# Reading a Nanobody Interface on Dihydroneopterin Aldolase, One Change at a Time

Our target is dihydroneopterin aldolase from Euryhalocaulis, an enzyme of folate biosynthesis; the chain shown may be one domain of it. The binder is a nanobody. Every structure and every verdict here comes from computation, not from the bench, so whether any of these designs really binds is unknown.

Target sequence: MAQVSIQIQALKIVASIGVWARERTTPQPIEIDITAWLNAAPQHDKLEETASYDDIAKAAQMVADRRHHDLIETLAVDICKEVVAMGAVESAEVRVTKIPQTVNAEALTATAKL

Starting nanobody: QVQLVESGGGLAQAGGSLRLSCAASGRTLSSYAVAWFRQPPGKEREFVAAGRGSGDRTYYADSVKGRFTISRDNAKNTVYLQMNSLKPEDTAVYYCAARRFNNFTLAELYDYWGQGTQVTVSS

This is the structural model for those sequences.
């Protein structure tokens, strides 16, 4: 049987995230990568047989908007929980990327799998 | 465009059972995810359970897993929440909510809401 996944690459959102005081008052750009593995391959080419990528993106945005997250690890976990709740999704992987505040690196990334 | 009406609430003893119903009108629920949320006294509304008309995976909050079961009867256009092994902590106003296609645990992602039914569980 076919194993099917849906992936959103580099979903760009602006989020309240980070442990520093300025990060609590100034939203910053982050990127989110989401992979959702379906319970079963679609058999009738119907939208209800899949996890709509529009709904995946809405879930990620809403999780980020509902509250401040100190850790990108927590944001990744919370998004992953919503994606696996969708009904058509067996497992998911979520990666959240931000620009680090104190480490001299291009990006800081956390990945959650459920 | 979709109207939801909850029923079946009331008073129960700890350890008892209640079955809530969420009857829909206006549209059939076959392409809708339906979720139950509850608002305990003095607390924020919280997710309880969700399921889709396609009959695939249901999703439950950890606090109710194994005790509550969501189900539906498409012929009656009704979703049920069977609540067993009730605890005083289950005391809340219970709401059903609906949206197209996918379950979510976040109330903000649901478009249609019932008015709620009170469940009170005494010691």
């Amino acid at each position: 049987m076919a194993q099917v996944s849906i992936q959103i690459q580099a979903l760009k959102i602006v989020a309240s995230i980070g442990v520093w005081a300025r990060e609590r008052t100034t939203p910053q750009p982050i990127e989110i990568d989401i992979t959702a593995w379906l319970n079963a391959a679609p058999q009738h080419d119907k939208l209800e047989e899949t996890a709509s990528y529009d709904d995946i993106a809405k879930a990620a945005q809403m999780v980020a908007d509902r509250r401040h997250h100190d850790l990108i690890e927590t944001l990744a976990v919370d998004i992953c929980k919503e994606v696996v709740a969708m009904g058509a999704v067996e497992s998911a992987e979520v990666r959240v990327t931000k620009i680090p505040q104190t480490v001299n690196a291009e990006a800081l990334t956390a990945t959650a799998k459920l | 465009q979709v109207q939801l009406v909850e029923s079946g609430g009331g008073l129960a003893q700890a350890g008892g059972s209640l079955r809530l119903s969420c009857a829909a009108s206006g549209r059939t629920l076959s392409s809708y995810a339906v979720a139950w949320f509850r608002q305990p006294p003095g607390k924020e509304r919280e997710f309880v359970a969700a399921g889709r008309g396609s009959g695939d995976r249901t999703y439950y909050a950890d606090s109710v897993k194994g005790r509550f079961t969501i189900s539906r009867d498409n012929a009656k256009n009704t979703v049920y929440l069977q609540m067993n092994s009730l605890k005083p902590e289950d005391t809340a106003v219970y709401y059903c909510a609906a949206r197209r296609f996918n379950n979510f645990t976040l109330a903000e992602l649901y478009d249609y809401w019932g008015q709620g039914t009170q469940v009170t569980v005494s010691s």

Numbering is sequential along each chain, not an antibody scheme.

The site combines helical surface, including target residues Asp55 to Arg66 and Lys81 to Ala85, with the loop from Met86 to Val89. It is mixed in character: greasy at Ala59, Met62 and Met86, charged at Glu48, Asp55, Lys58, Arg66 and Glu82.

The nanobody meets it with two loops, CDR2 and CDR3. In CDR3, binder Arg99 forms a salt bridge with target Asp55, and binder Leu106 packs among Met62, Val63, Arg66 and Glu82. Each candidate below is compared with the template, the best design so far.

## 1. F101Y, N103Y, T105K

The first candidate makes three changes in CDR3. In the template, Phe101 packs on target Leu47 and Glu48. Asn103 hydrogen-bonds to the backbone of Ala85 and packs on Met86, while Thr105 hydrogen-bonds to Glu82.

The candidate is a far poorer predicted binder, and the template stays. The model finds no settled placement, so there are no new contacts to read. Two of the changes add bulk where Asn103 and Thr105 fit closely, which may contribute, but the three cannot be separated.

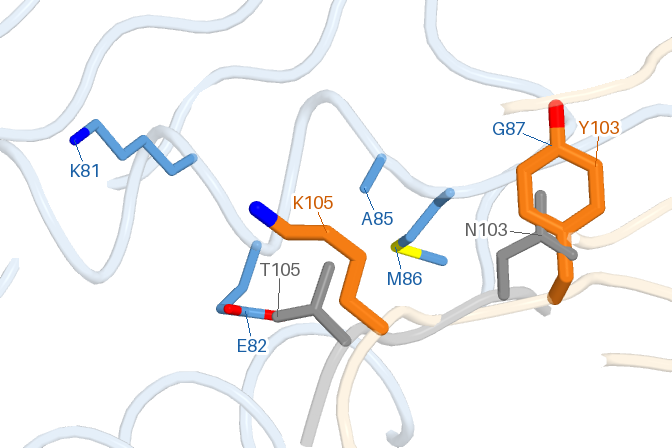
N103Y and T105K near target Glu82, Ala85 and Met86, with old side chains in gray, new ones in orange and target residues in blue. These views use one predicted model apiece and draw its polar contacts as dashes; the text follows the consensus of the predictions, so the two can differ.

## 2. R52T, N102L, L109S

Now one change in CDR2 and two in CDR3. Arg52 hydrogen-bonds to the backbone of target Glu48. Asn102 hydrogen-bonds to Asp55 and packs on Met86, and Leu109 packs on Lys58, Ala59 and Met62.

By the model, this candidate is far less likely to bind, so the template is unchanged. Again no reliable pose emerges. A plausible reading is that leucine cannot replace Asn102's hydrogen bond, and small, polar serine fills little of Leu109's greasy contact. Which loss matters most is unresolved.

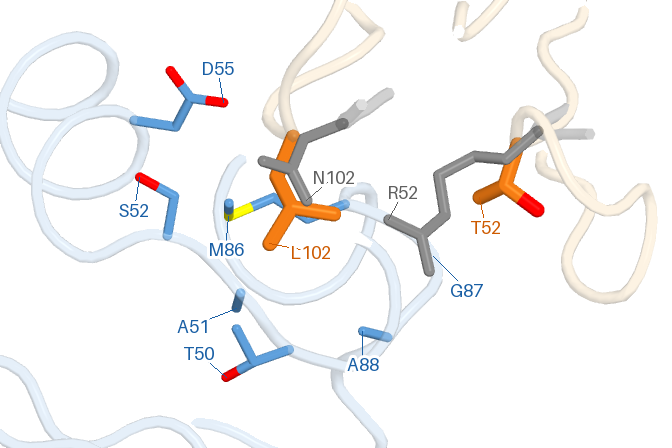
R52T and N102L laid onto the earlier design's pose, near target Asp55, Met86 and Gly87.

## 3. R57Q, F104W

Arg57, in CDR2, packs on target Gly87. Phe104, in CDR3, packs on Asp55, Ala59 and Met86. One change shortens a side chain and removes its charge; the other swaps one aromatic for a larger one.

The pair is predicted to weaken binding severely, and the template carries on. With no dependable pose, the contacts don't say why. Tryptophan's extra size could be a poor fit beside Ala59, though R57Q may share the blame.

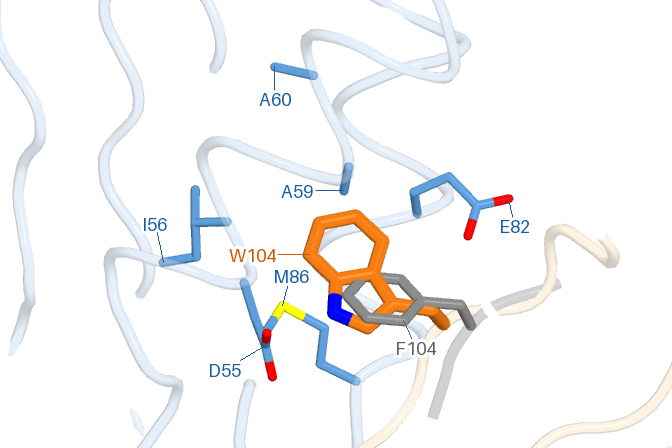
F104W laid onto the earlier design's pose, near target Asp55, Ala59 and Met86.

## 4. L109Y

Here is a single change, so whatever happens belongs to it. Leu109 packs on target Lys58, Ala59 and Met62; tyrosine offers more surface, but also a ring and a hydroxyl.

In silico, the candidate underperforms the template by a wide margin, and the template is kept. The interface is no longer placed with confidence. The likely reason is size: a compact leucine suits this spot, and the larger tyrosine probably doesn't.

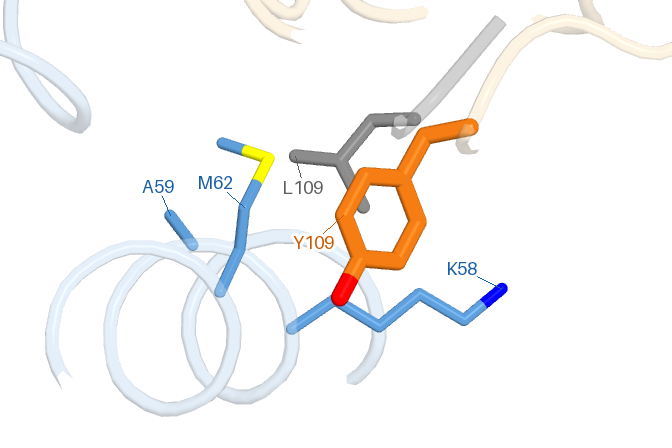
L109Y beside target Lys58, Ala59 and Met62.

## 5. R52W, F101L, L109R

Three positions return with new side chains. Arg52 reaches the backbone of target Glu48, Phe101 packs on Leu47 and Glu48, and Leu109 packs on Lys58, Ala59 and Met62.

This combination is predicted to be highly damaging; the template remains. No trustworthy pose is available. Arginine at 109 would put positive charge near target Lys58, a reasonable suspect, but the test does not isolate it from R52W or F101L.

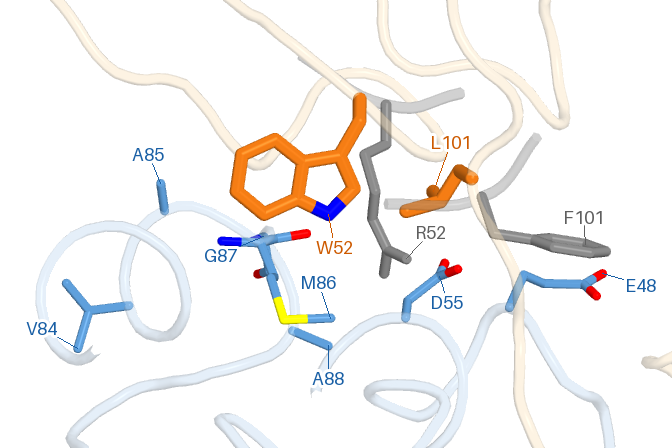
R52W and F101L laid onto the earlier design's pose, near target Glu48, Ala85 and Gly87.

## 6. N103V, T105V

Both changes replace a polar CDR3 side chain with a greasy one. Asn103 hydrogen-bonds to the backbone of target Ala85 and also pairs backbone to backbone with Met86. Thr105 hydrogen-bonds to Glu82 through its side chain and its backbone.

The candidate is a much poorer predicted binder, and we keep the template. Its pose is unresolved. Valine's side chain cannot hydrogen-bond, so both positions lose that ability, but the relative cost of each is unknown.

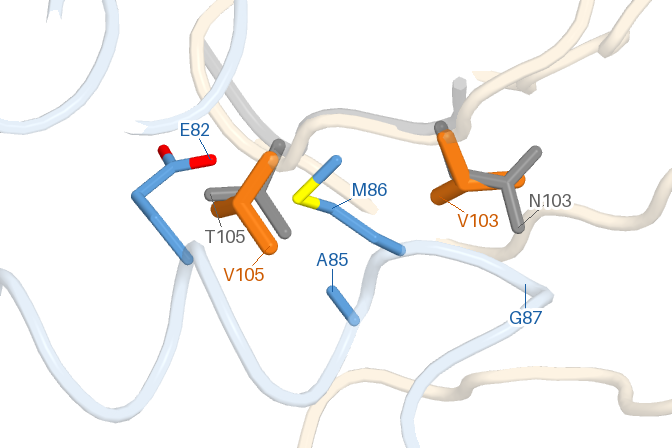
N103V and T105V near target Glu82, Ala85 and Met86.

## 7. R57L, F104E, E108L

Arg57 packs on target Gly87, and Phe104 on Asp55, Ala59 and Met86. Glu108 forms a salt bridge with Arg66 and packs on Met62. The changes remove two charges and introduce one.

Binding is predicted to weaken greatly, leaving the template in place. The model settles on no pose. F104E sets an acid near target Asp55, while E108L gives up the charge partner of Arg66. Either could hurt; the test can't apportion the damage.

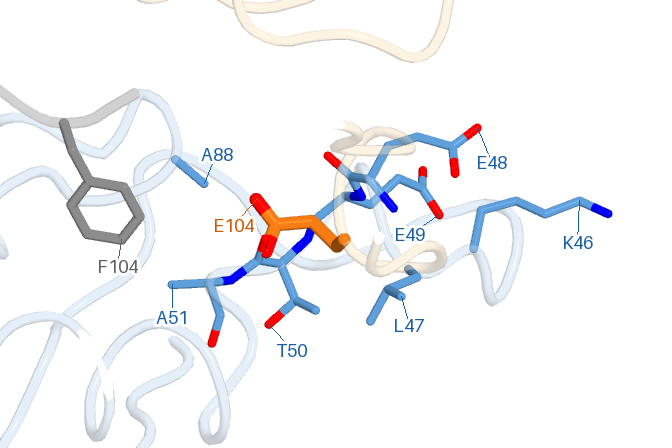
F104E laid onto the earlier design's pose, with target Leu47, Glu48 and Thr50 among the residues drawn.

## 8. F101L, T105I

F101L returns, this time with T105I. Phe101 packs on target Leu47 and Glu48; Thr105 packs on Glu82 and hydrogen-bonds to it through both side chain and backbone.

This candidate far outperforms the template in silico and becomes the new template. Leu101 keeps only Leu47. Ile105 gives up the side-chain hydrogen bond but keeps the backbone one, and now packs on Lys81, Glu82 and Ala85. Isoleucine's larger greasy surface probably helps, though the two changes are not separated.

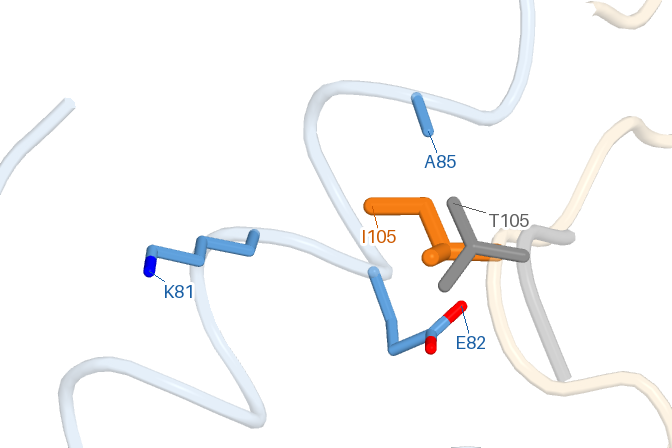
T105I near target Lys81, Glu82 and Ala85.

## 9. R57K, N103H

On this template, Arg57 packs on target Asn39 and Gly87. Asn103 still hydrogen-bonds to the backbone of Ala85 and contacts Met86. Lysine keeps the positive charge; histidine brings a ring.

The result is a far poorer predicted binder, and the template holds. Yet the modelled contacts look respectable: Lys57 hydrogen-bonds to the backbones of Val84 and Val89, and His103 keeps Ala85 and Met86 while adding Gly87. Those contacts don't explain the drop.

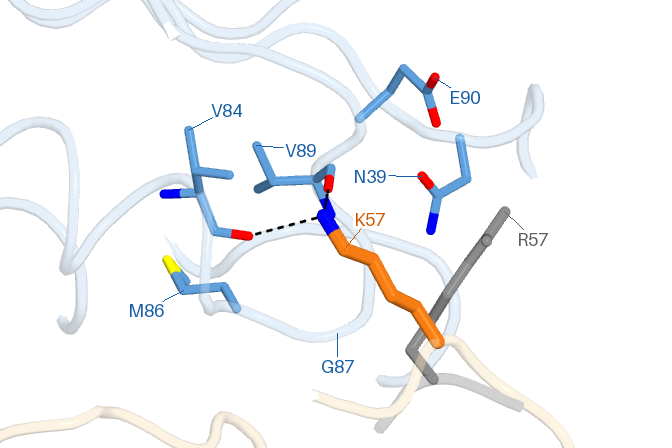
R57K near target Asn39, Val84, Gly87 and Val89.

## 10. N102D

A lone change: Asn102, which hydrogen-bonds to target Asp55 and packs on Met86, becomes an acid of similar size.

It is predicted to be tolerated, ranking about level with the template, which is not replaced. Asp102 keeps Met86 and swaps the Asp55 hydrogen bond for one to the backbone of Gly87, a sensible move away from a like charge. Neighboring Asn103 loses its contacts with Met86, perhaps offsetting the gain.

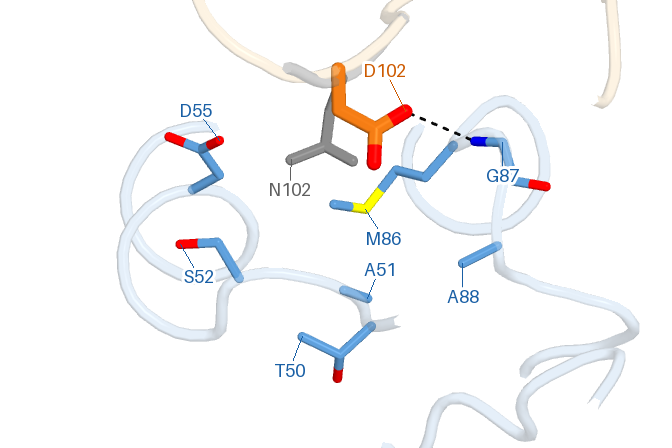
N102D near target Asp55, Met86 and Gly87.

## 11. R57L, E108L

Two charged side chains become leucines. Arg57 packs on target Asn39 and Gly87; Glu108 packs on Met62 and forms the salt bridge with Arg66.

By the model, the candidate is far less likely to bind, and the template stands. No firm pose supports a contact-by-contact comparison. Losing Glu108's charge opposite Arg66 is a likely factor, but R57L is present too.

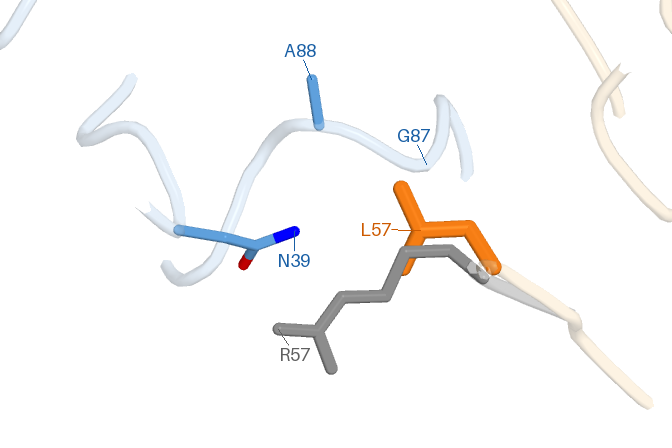
R57L laid onto the earlier design's pose, near target Asn39, Gly87 and Ala88.

## 12. R57K

Now R57K stands alone. Arg57 packs on target Asn39 and Gly87, and lysine preserves its charge.

Even so, the change is predicted to be severely damaging on this template, which remains. Lys57 hydrogen-bonds to the backbone of Val89 and keeps Gly87, but contact with Asn39 goes. Asn103 also loses its packing and backbone pairing with Met86. Those losses may outweigh the new hydrogen bond.

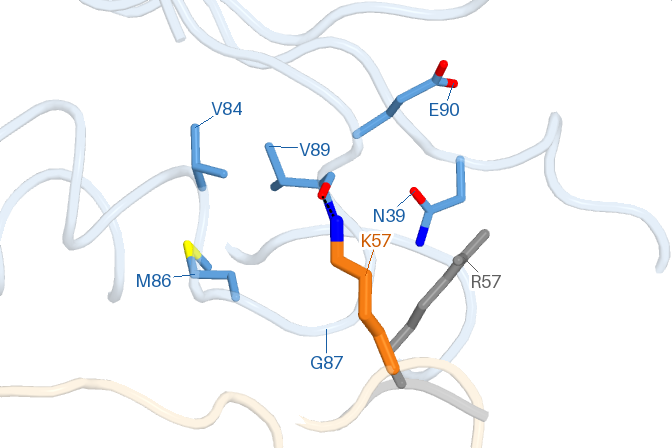
R57K alone, near target Asn39, Gly87 and Val89.

## 13. D56G, R57K, N103H

This candidate adds D56G to the pair from candidate 9. Asp56 has no steady target contact. Arg57 packs on Asn39 and Gly87, and Asn103 engages Ala85 and Met86.

It is a far poorer predicted binder, so the template is retained. Gly56 makes only slight contact with Asn39 and Gly87. Lys57 gains hydrogen bonds to the backbones of Val84 and Val89, plus backbone pairing with Gly87, and His103 holds Ala85 and Met86. Once more, the contacts leave the result unexplained.

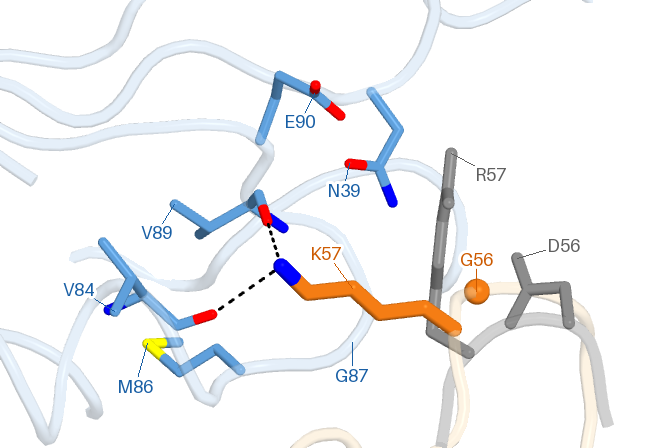
D56G and R57K near target Asn39, Val84, Gly87 and Val89.

## 14. D56G, R57K, N102D

Keep D56G and R57K, leave Asn103 alone, and add N102D. Asp56 lacks a steady contact, Arg57 packs on target Asn39 and Gly87, and Asn102 touches Asp55 and Met86.

This time the candidate is a better predicted binder and becomes the template. Lys57 hydrogen-bonds to the backbones of Val84, Met86 and Val89; Asp102 does so to Gly87 and Ala88. That polar network may offset Asn103's lost Met86 contacts. The benefit belongs to the combination.

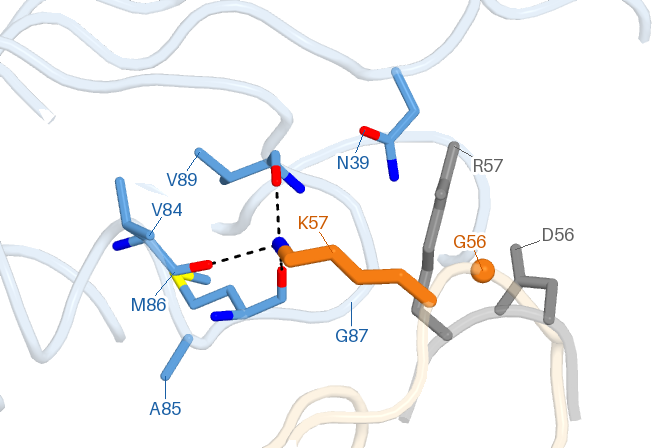
D56G and R57K near target Val84, Met86, Gly87 and Val89.

## 15. Y59Q, F104P

Both changes remove an aromatic ring. Tyr59, in CDR2, packs on target Ala85. Phe104 packs on Asp55, Ala59, Glu82 and Met86.

Binding is predicted to weaken drastically, and the template survives. The model offers no convincing pose. Proline is smaller than phenylalanine and has no aromatic ring, so lost packing is a likely contributor, with Y59Q's share unknown.

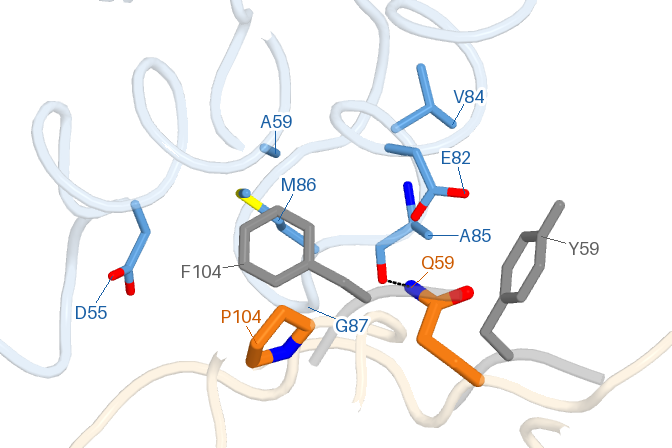
Y59Q and F104P near target Ala59, Glu82, Ala85 and Met86.

## 16. N103H

N103H appears by itself. In the current template, Asn103 hydrogen-bonds to the backbone of target Ala85 but no longer packs on Met86.

The change is predicted to be advantageous, and the candidate becomes the template. His103 keeps the Ala85 hydrogen bond and regains packing on Met86, plausibly because its ring offers more surface than asparagine.

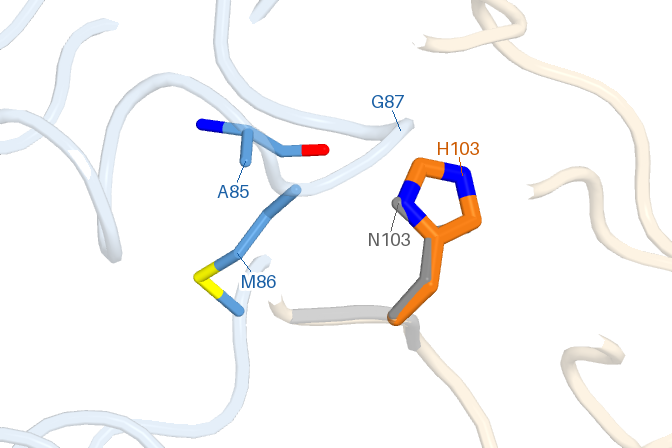
N103H near target Ala85, Met86 and Gly87.

## The design we end with

The last candidate is the best overall, predicted to bind far better than the start. It carries D56G, R57K, F101L, N102D, N103H and T105I.

Final nanobody: QVQLVESGGGLAQAGGSLRLSCAASGRTLSSYAVAWFRQPPGKEREFVAAGRGSGGKTYYADSVKGRFTISRDNAKNTVYLQMNSLKPEDTAVYYCAARRLDHFILAELYDYWGQGTQVTVSS

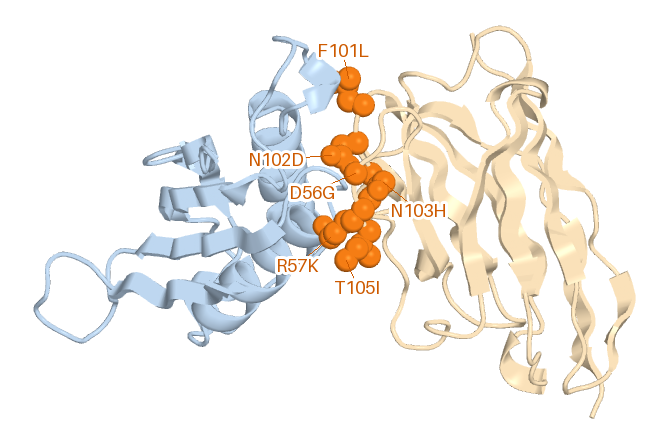
The whole final complex, with the target in pale blue, the binder in pale orange and the side chains that differ from the start as orange spheres.

## What this target wants from a binder

The predictions favor a greasy core in CDR3. At binder position 109, keep leucine: tyrosine alone is predicted to be very damaging, and serine and arginine appear only in failing groups. At 104, phenylalanine is the safe choice; tryptophan, glutamate and proline all fail, though always in company. Isoleucine at 105 with leucine at 101 does well as a pair, but neither is proven alone.

Around that core, match polarity and charge. Glu108 suits target Arg66, and both groups that replace it with leucine do badly. Arg99 pairs with Asp55 and is never tested, nor is well-packed Leu106. Arg52 and Tyr59 are worth keeping, though their replacements are tested only in groups.

Near the target's 84 to 89 stretch, side chains that hydrogen-bond to backbone are favored, but context rules. Lys57 is predicted to be harmful alone and helpful alongside Gly56 and Asp102. His103 helps once that trio is in place, while both earlier groups pairing it with Lys57 but lacking Asp102 fail. So avoid bulk at 109, avoid giving up the charge at 108, and judge changes at 57, 102 and 103 together.